The nanobody in this study covers a patch of bacterial glucose 1-dehydrogenase made of loops and short stretches of helix. The patch includes an aromatic loop, a helix-and-loop segment with exposed backbone and hydrophobic side chains, and a corner rich in arginine. Every structure and outcome here is computed, so treat the effects as plausible predictions that no experiment has checked.

Target sequence: MIRLDGRKVLVTGGSRGIGRATALLFARAGADVAFSYARNEAAADEVRREVEKLGRRALAYRAEMSSRADIDGMVEDVLSRWGELDTLVNNAGVWTYLEMGNLDEAVYRETTGVNIDGVFFAINAVAPGMKERGRGWIVNVTSTAGVRGEALHSHYAASKGALHALTKSLAVELAPWGIRVNAVAPGWTDTDMCAGSFGVPGFRDKVRESIPLKRIPPPEDMAGPILFLASDLARHITGEILNVNGGSVLCGG

Starting nanobody: QVQLVESGGGLVQPGGSLRLSCVDSRSLSGVTNMNWYRQAPGKERELVAALVFDIFTSYADSVKGRFTISRDNAKNTVYLQMRDLKPEDTAVYYCNLVVGDDDDDSPWGQGTQVTVSS

Residues are numbered sequentially along each chain, without an antibody numbering scheme. Substitutions are always in the binder, and each variant is compared with the parent, the best design so far.

At the start, the binder's CDR1 lies against the target's Trp95 and Tyr97, CDR2 covers much of the stretch from Ser197 to Lys206, and CDR3 reaches Arg16 and Arg39.

## Variant 1: G100Y+D102P

With G100Y+D102P in CDR3, the modelled interface improves. The binder's Gly100 only grazes the target's Met193, whereas tyrosine packs against Val94, Trp95 and Met193. Pro102 gives up a salt bridge to the target's Arg39 and rests on Arg16 and Asp192. Added burial and a stiffer loop may outweigh the lost charge pair, though the two contributions cannot be separated. This variant becomes the parent.

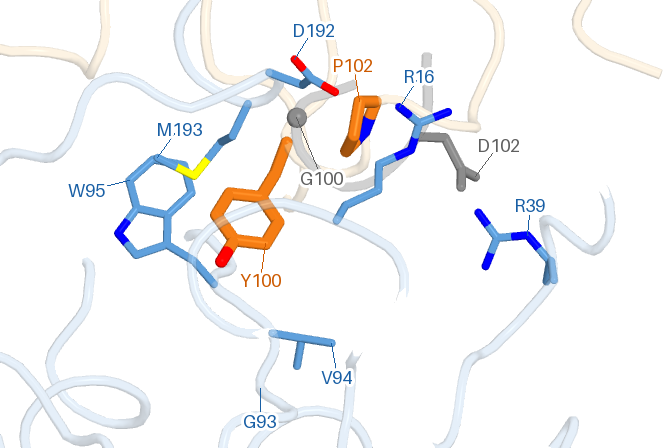
G100Y+D102P near the target's Arg16, Trp95 and Met193, with old side chains in gray, new ones in orange and target residues in blue. These views use one predicted model apiece and draw its polar contacts as dashes; only those that persist from model to model count as bonds in the text.

## Variant 2: S29Y+F53V

S29Y+F53V is expected to be a weaker binder. In CDR1, Tyr29 keeps serine's backbone hydrogen bond to the target's Tyr97 and adds contacts with Asn102 and Asp104. In CDR2, Val53 still touches the target's Trp95 and Phe203 but no longer reaches Trp188 or Ser197. Either the lost packing or the bulk at 29 could be responsible, and the parent stays.

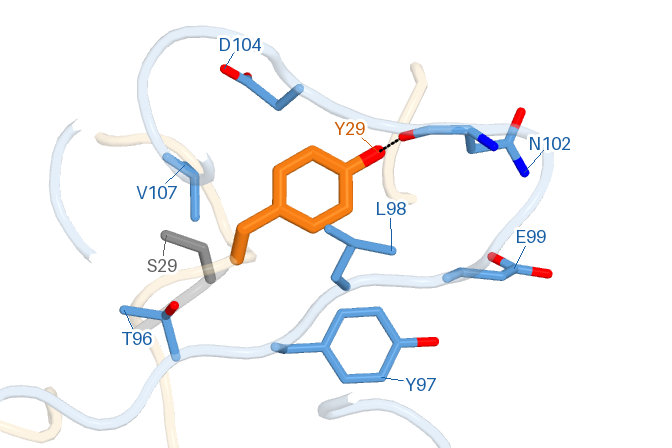
S29Y beside the target's Tyr97, Asn102, Asp104 and Val107.

## Variant 3: S27Y+F56D

The modelled interface deteriorates with S27Y+F56D. Tyr27 packs on the target's Val107, which serine hardly reaches. Asp56 forms a salt bridge with the target's Lys206 but loses phenylalanine's contacts with Pro201 and Gly202. An exposed charge pair is probably poor compensation for a ring covering that loop. Neither substitution is kept.

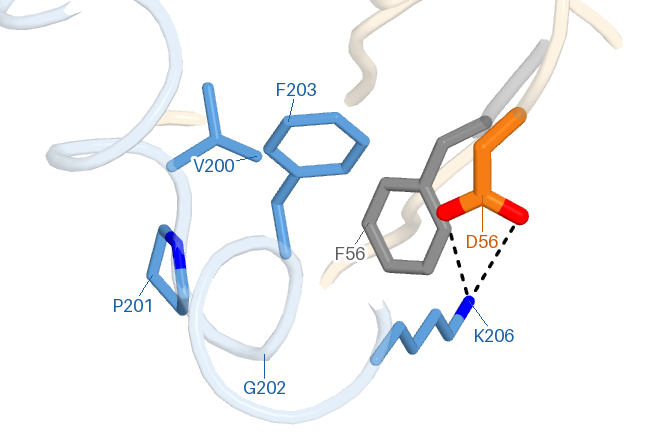
F56D with the target's Pro201, Gly202, Phe203 and Lys206.

## Variant 4: L28A+V31Q+P102G

L28A+V31Q+P102G is also predicted to bind more weakly. Binder positions 28 and 31 have little or no target contact before or after. Gly102 loses proline's packing on the target's Asp192 and only brushes Arg16. A looser CDR3 is one possible cause, although the CDR1 substitutions could affect their own loop's shape. The parent is unchanged.

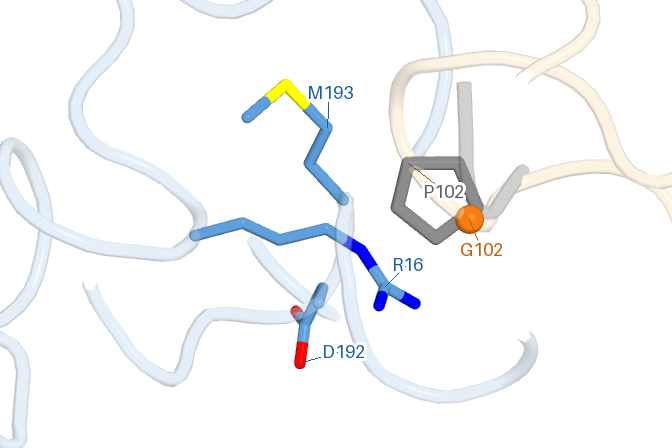
P102G near the target's Arg16, Asp192 and Met193.

## Variant 5: F53L+F56Y

F53L+F56Y leaves the modelled interface about as good as before. Leu53 retains most of phenylalanine's partners on the target: Trp95, Trp188 and Phe203. Tyr56 keeps a ring against Gly202, Phe203 and Lys206 while hydrogen bonding to the backbone of Pro201. These conservative swaps appear tolerated, but are not carried forward.

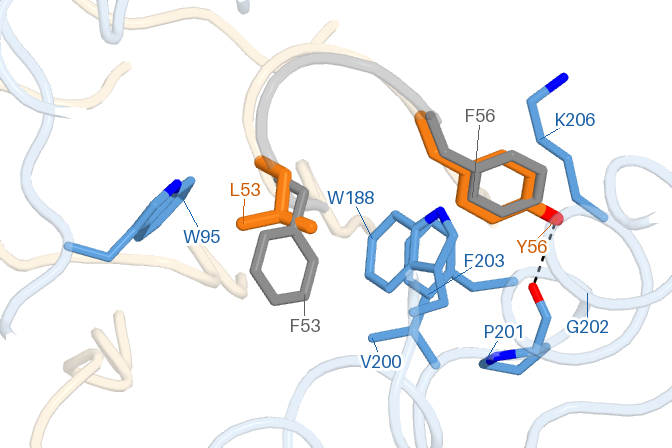
F53L+F56Y among the target's Trp95, Trp188, Pro201 and Phe203.

## Variant 6: N33F+F53V

With N33F+F53V, the modelled interface deteriorates sharply. The binder can no longer be placed reliably, so there are no new contacts to interpret. In the parent, Asn33 sits against the target's Ser197, where a phenyl ring may not fit. Val53 also appears in variant 2 without so large a drop, which casts suspicion on Phe33 without isolating it. The pair is dropped.

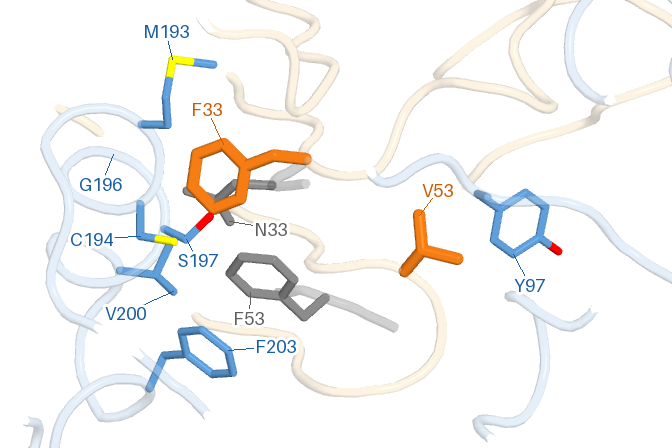
N33F+F53V with the target's Gly196, Ser197, Val200 and Phe203.

## Variant 7: F56Y+D104E

Predicted binding is essentially unchanged by F56Y+D104E. Tyr56 again hydrogen bonds to the backbone of the target's Pro201. The binder's Asp104 forms a salt bridge with the target's Arg39, but the longer glutamate makes only glancing contact. A gain and a loss may cancel, or both may be minor. The parent stands.

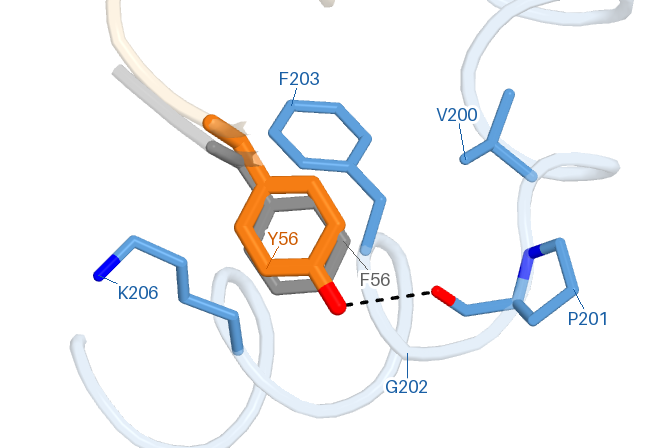
F56Y beside the target's Pro201, Gly202, Phe203 and Lys206.

## Variant 8: G30R+N33V

G30R+N33V is expected to be a stronger binder. Gly30 has no stable partner, while arginine reaches the target's Glu110 and forms a salt bridge. Val33 packs on the target's Ser197, as asparagine does, with a compact nonpolar side chain. The new charge pair is the most visible gain, though valine may contribute too. Both substitutions enter the parent.

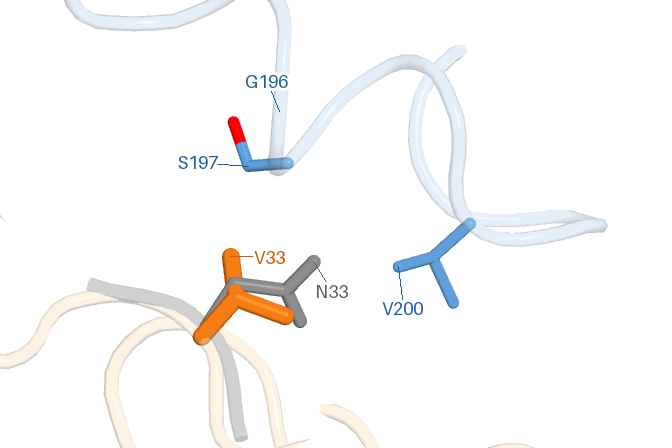
N33V against the target's Gly196, Ser197 and Val200.

## Variant 9: F53T+D54G+F56Y

The modelled interface improves again with F53T+D54G+F56Y, all in CDR2. Of phenylalanine's contacts, Thr53 keeps only the target's Trp95. Gly54 gives up aspartate's packing on the target's Tyr97 and just skims Leu152. Tyr56 now hydrogen bonds to the backbones of both Pro201 and Gly202.

The contacts alone do not explain the gain, since packing is lost and Tyr56 brings no net benefit in variants 5 and 7. Perhaps the smaller neighbours let the loop settle more comfortably. Evidently position 53 can do without a ring in this setting. All three are carried forward.

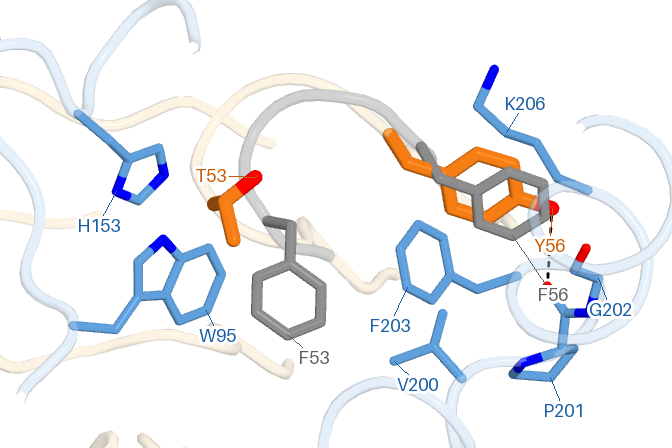
F53T+F56Y near the target's Trp95, Pro201, Gly202 and Phe203.

## Variant 10: Y100E+D101R

Y100E+D101R makes the modelled interface deteriorate. In the current parent, Tyr100 packs on the target's Val94 and Thr96 and hydrogen bonds to Glu110. Glutamate trades all that for a contact with Met193. Arg101 replaces a salt bridge to the target's Arg39 with two positive charges close together. Both changes look unfavorable, and neither is kept.

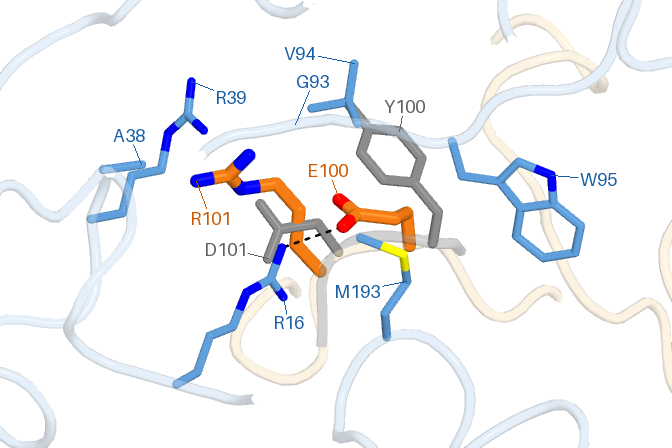
Y100E+D101R with the target's Arg39, Val94, Trp95 and Met193.

## Variant 11: S29F+Y56I

S29F+Y56I is expected to be a much weaker binder. Phe29 keeps the backbone pairing with the target's Tyr97 and adds packing, but loses a second hydrogen bond, made by serine's hydroxyl. Ile56 touches only the target's Phe203, surrendering the backbone hydrogen bonds and the contacts with Val200, Gly202 and Lys206. As in variant 3, removing the ring at 56 is a plausible cause, though an aromatic at 29 also features in variant 2's decline. The parent remains.

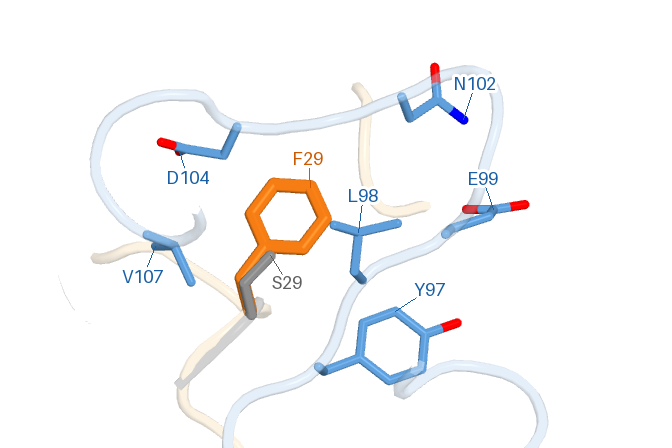
S29F beside the target's Tyr97, Asp104 and Val107.

## Variant 12: Y100N+D101Y

Weaker binding is predicted for Y100N+D101Y. Asn100 hydrogen bonds to the backbone of the target's Trp95, while Tyr101 takes over the old tyrosine's contacts with Val94 and Glu110. Shifting the ring along the loop costs Asp101's salt bridge to the target's Arg39, and Pro102 leaves the target's Asp192. Those losses may explain the result, and the variant is set aside.

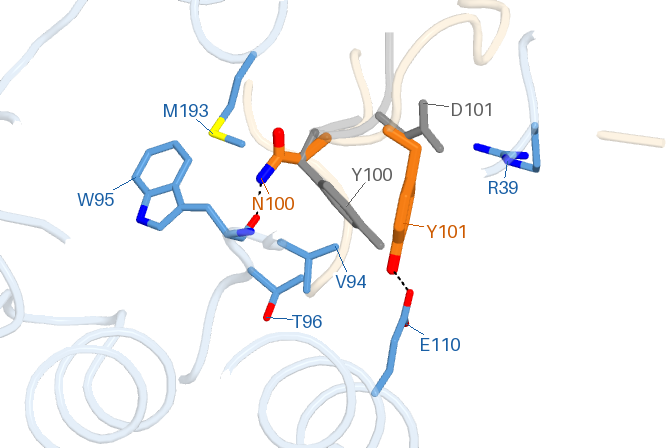
Y100N+D101Y near the target's Arg39, Val94, Trp95 and Glu110.

## Variant 13: D103Q+D104L

For D103Q+D104L, the modelled interface deteriorates. Gln103 preserves a hydrogen bond to the target's Asn40 but loses the salt bridge to Arg16. Leu104 merely packs against Arg39, where aspartate pairs with its charge. The binder's Asp101 picks up Arg16, yet this positive corner seems to prefer more acidic partners. The parent keeps both aspartates.

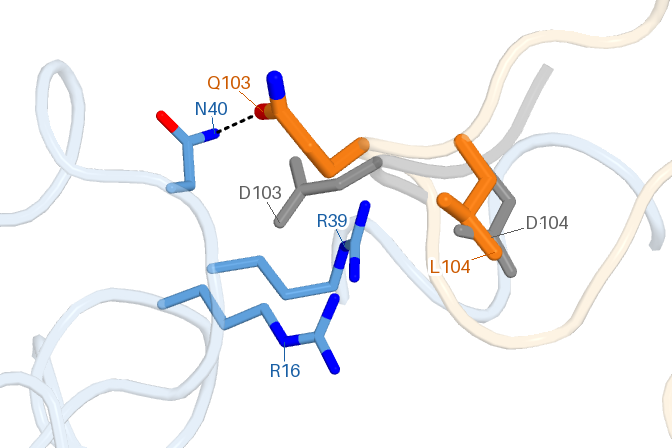
D103Q+D104L facing the target's Arg16, Arg39 and Asn40.

## Variant 14: T32Q+S58Y

T32Q+S58Y yields what is expected to be a stronger binder. Thr32 packs on the target's Trp95, whereas the longer glutamine hydrogen bonds to Ser197 and the backbone of Met193. Tyr58 exchanges serine's hydrogen bond to the target's Pro201 backbone for packing on Val200 and Pro201. The binder's Tyr100 also shifts from the target's Val94 and Glu110 toward Trp95 and Tyr97. Either substitution could drive the gain, and both are kept.

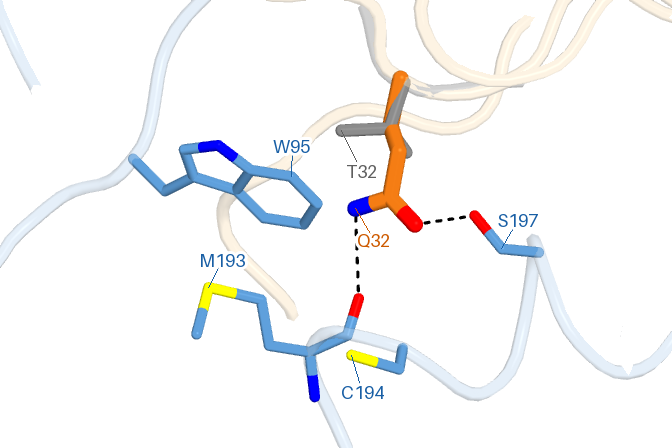
T32Q with the target's Trp95, Met193, Cys194 and Ser197.

## What this target wants

The best design is variant 14, which carries G30R+T32Q+N33V+F53T+D54G+F56Y+S58Y+G100Y+D102P. Its modelled interface is placed with confidence and is far better than the starting one.

Final nanobody: QVQLVESGGGLVQPGGSLRLSCVDSRSLSRVQVMNWYRQAPGKERELVAALVTGIYTYYADSVKGRFTISRDNAKNTVYLQMRDLKPEDTAVYYCNLVVYDPDDDSPWGQGTQVTVSS

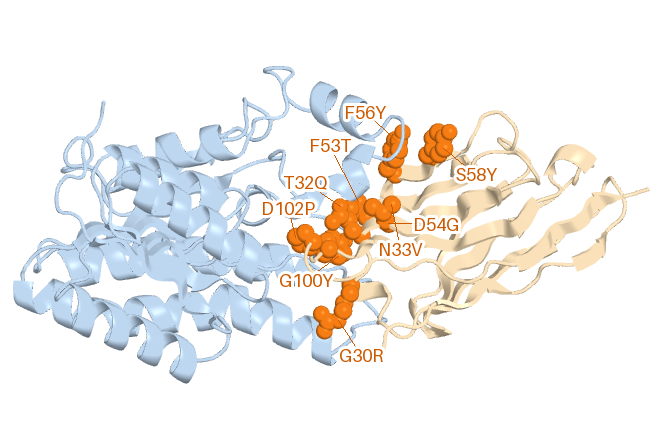
The whole final complex, with the target in pale blue, the binder in pale orange and side chains that differ from the start as orange spheres.

Because substitutions come in groups, these preferences are inferences. In CDR1, the predictions favor a small Ser29 bonded to the target's Tyr97, a positive Arg30 facing Glu110, a long polar Gln32 reaching Met193 and Ser197, and a compact Val33.

In CDR2, they favor aromatic rings at binder positions 56 and 58, covering the target's Val200 to Lys206, with small residues accepted at 53 and 54. In CDR3, they favor Tyr100 against the target's Trp95 loop, a rigid Pro102, and aspartates at 101, 103 and 104 facing the target's Arg16 and Arg39.

The predictions argue against bulky aromatics at binder positions 29 and 33, against removing the rings at 56 and 100, and against neutralizing or reversing the charges of those three aspartates.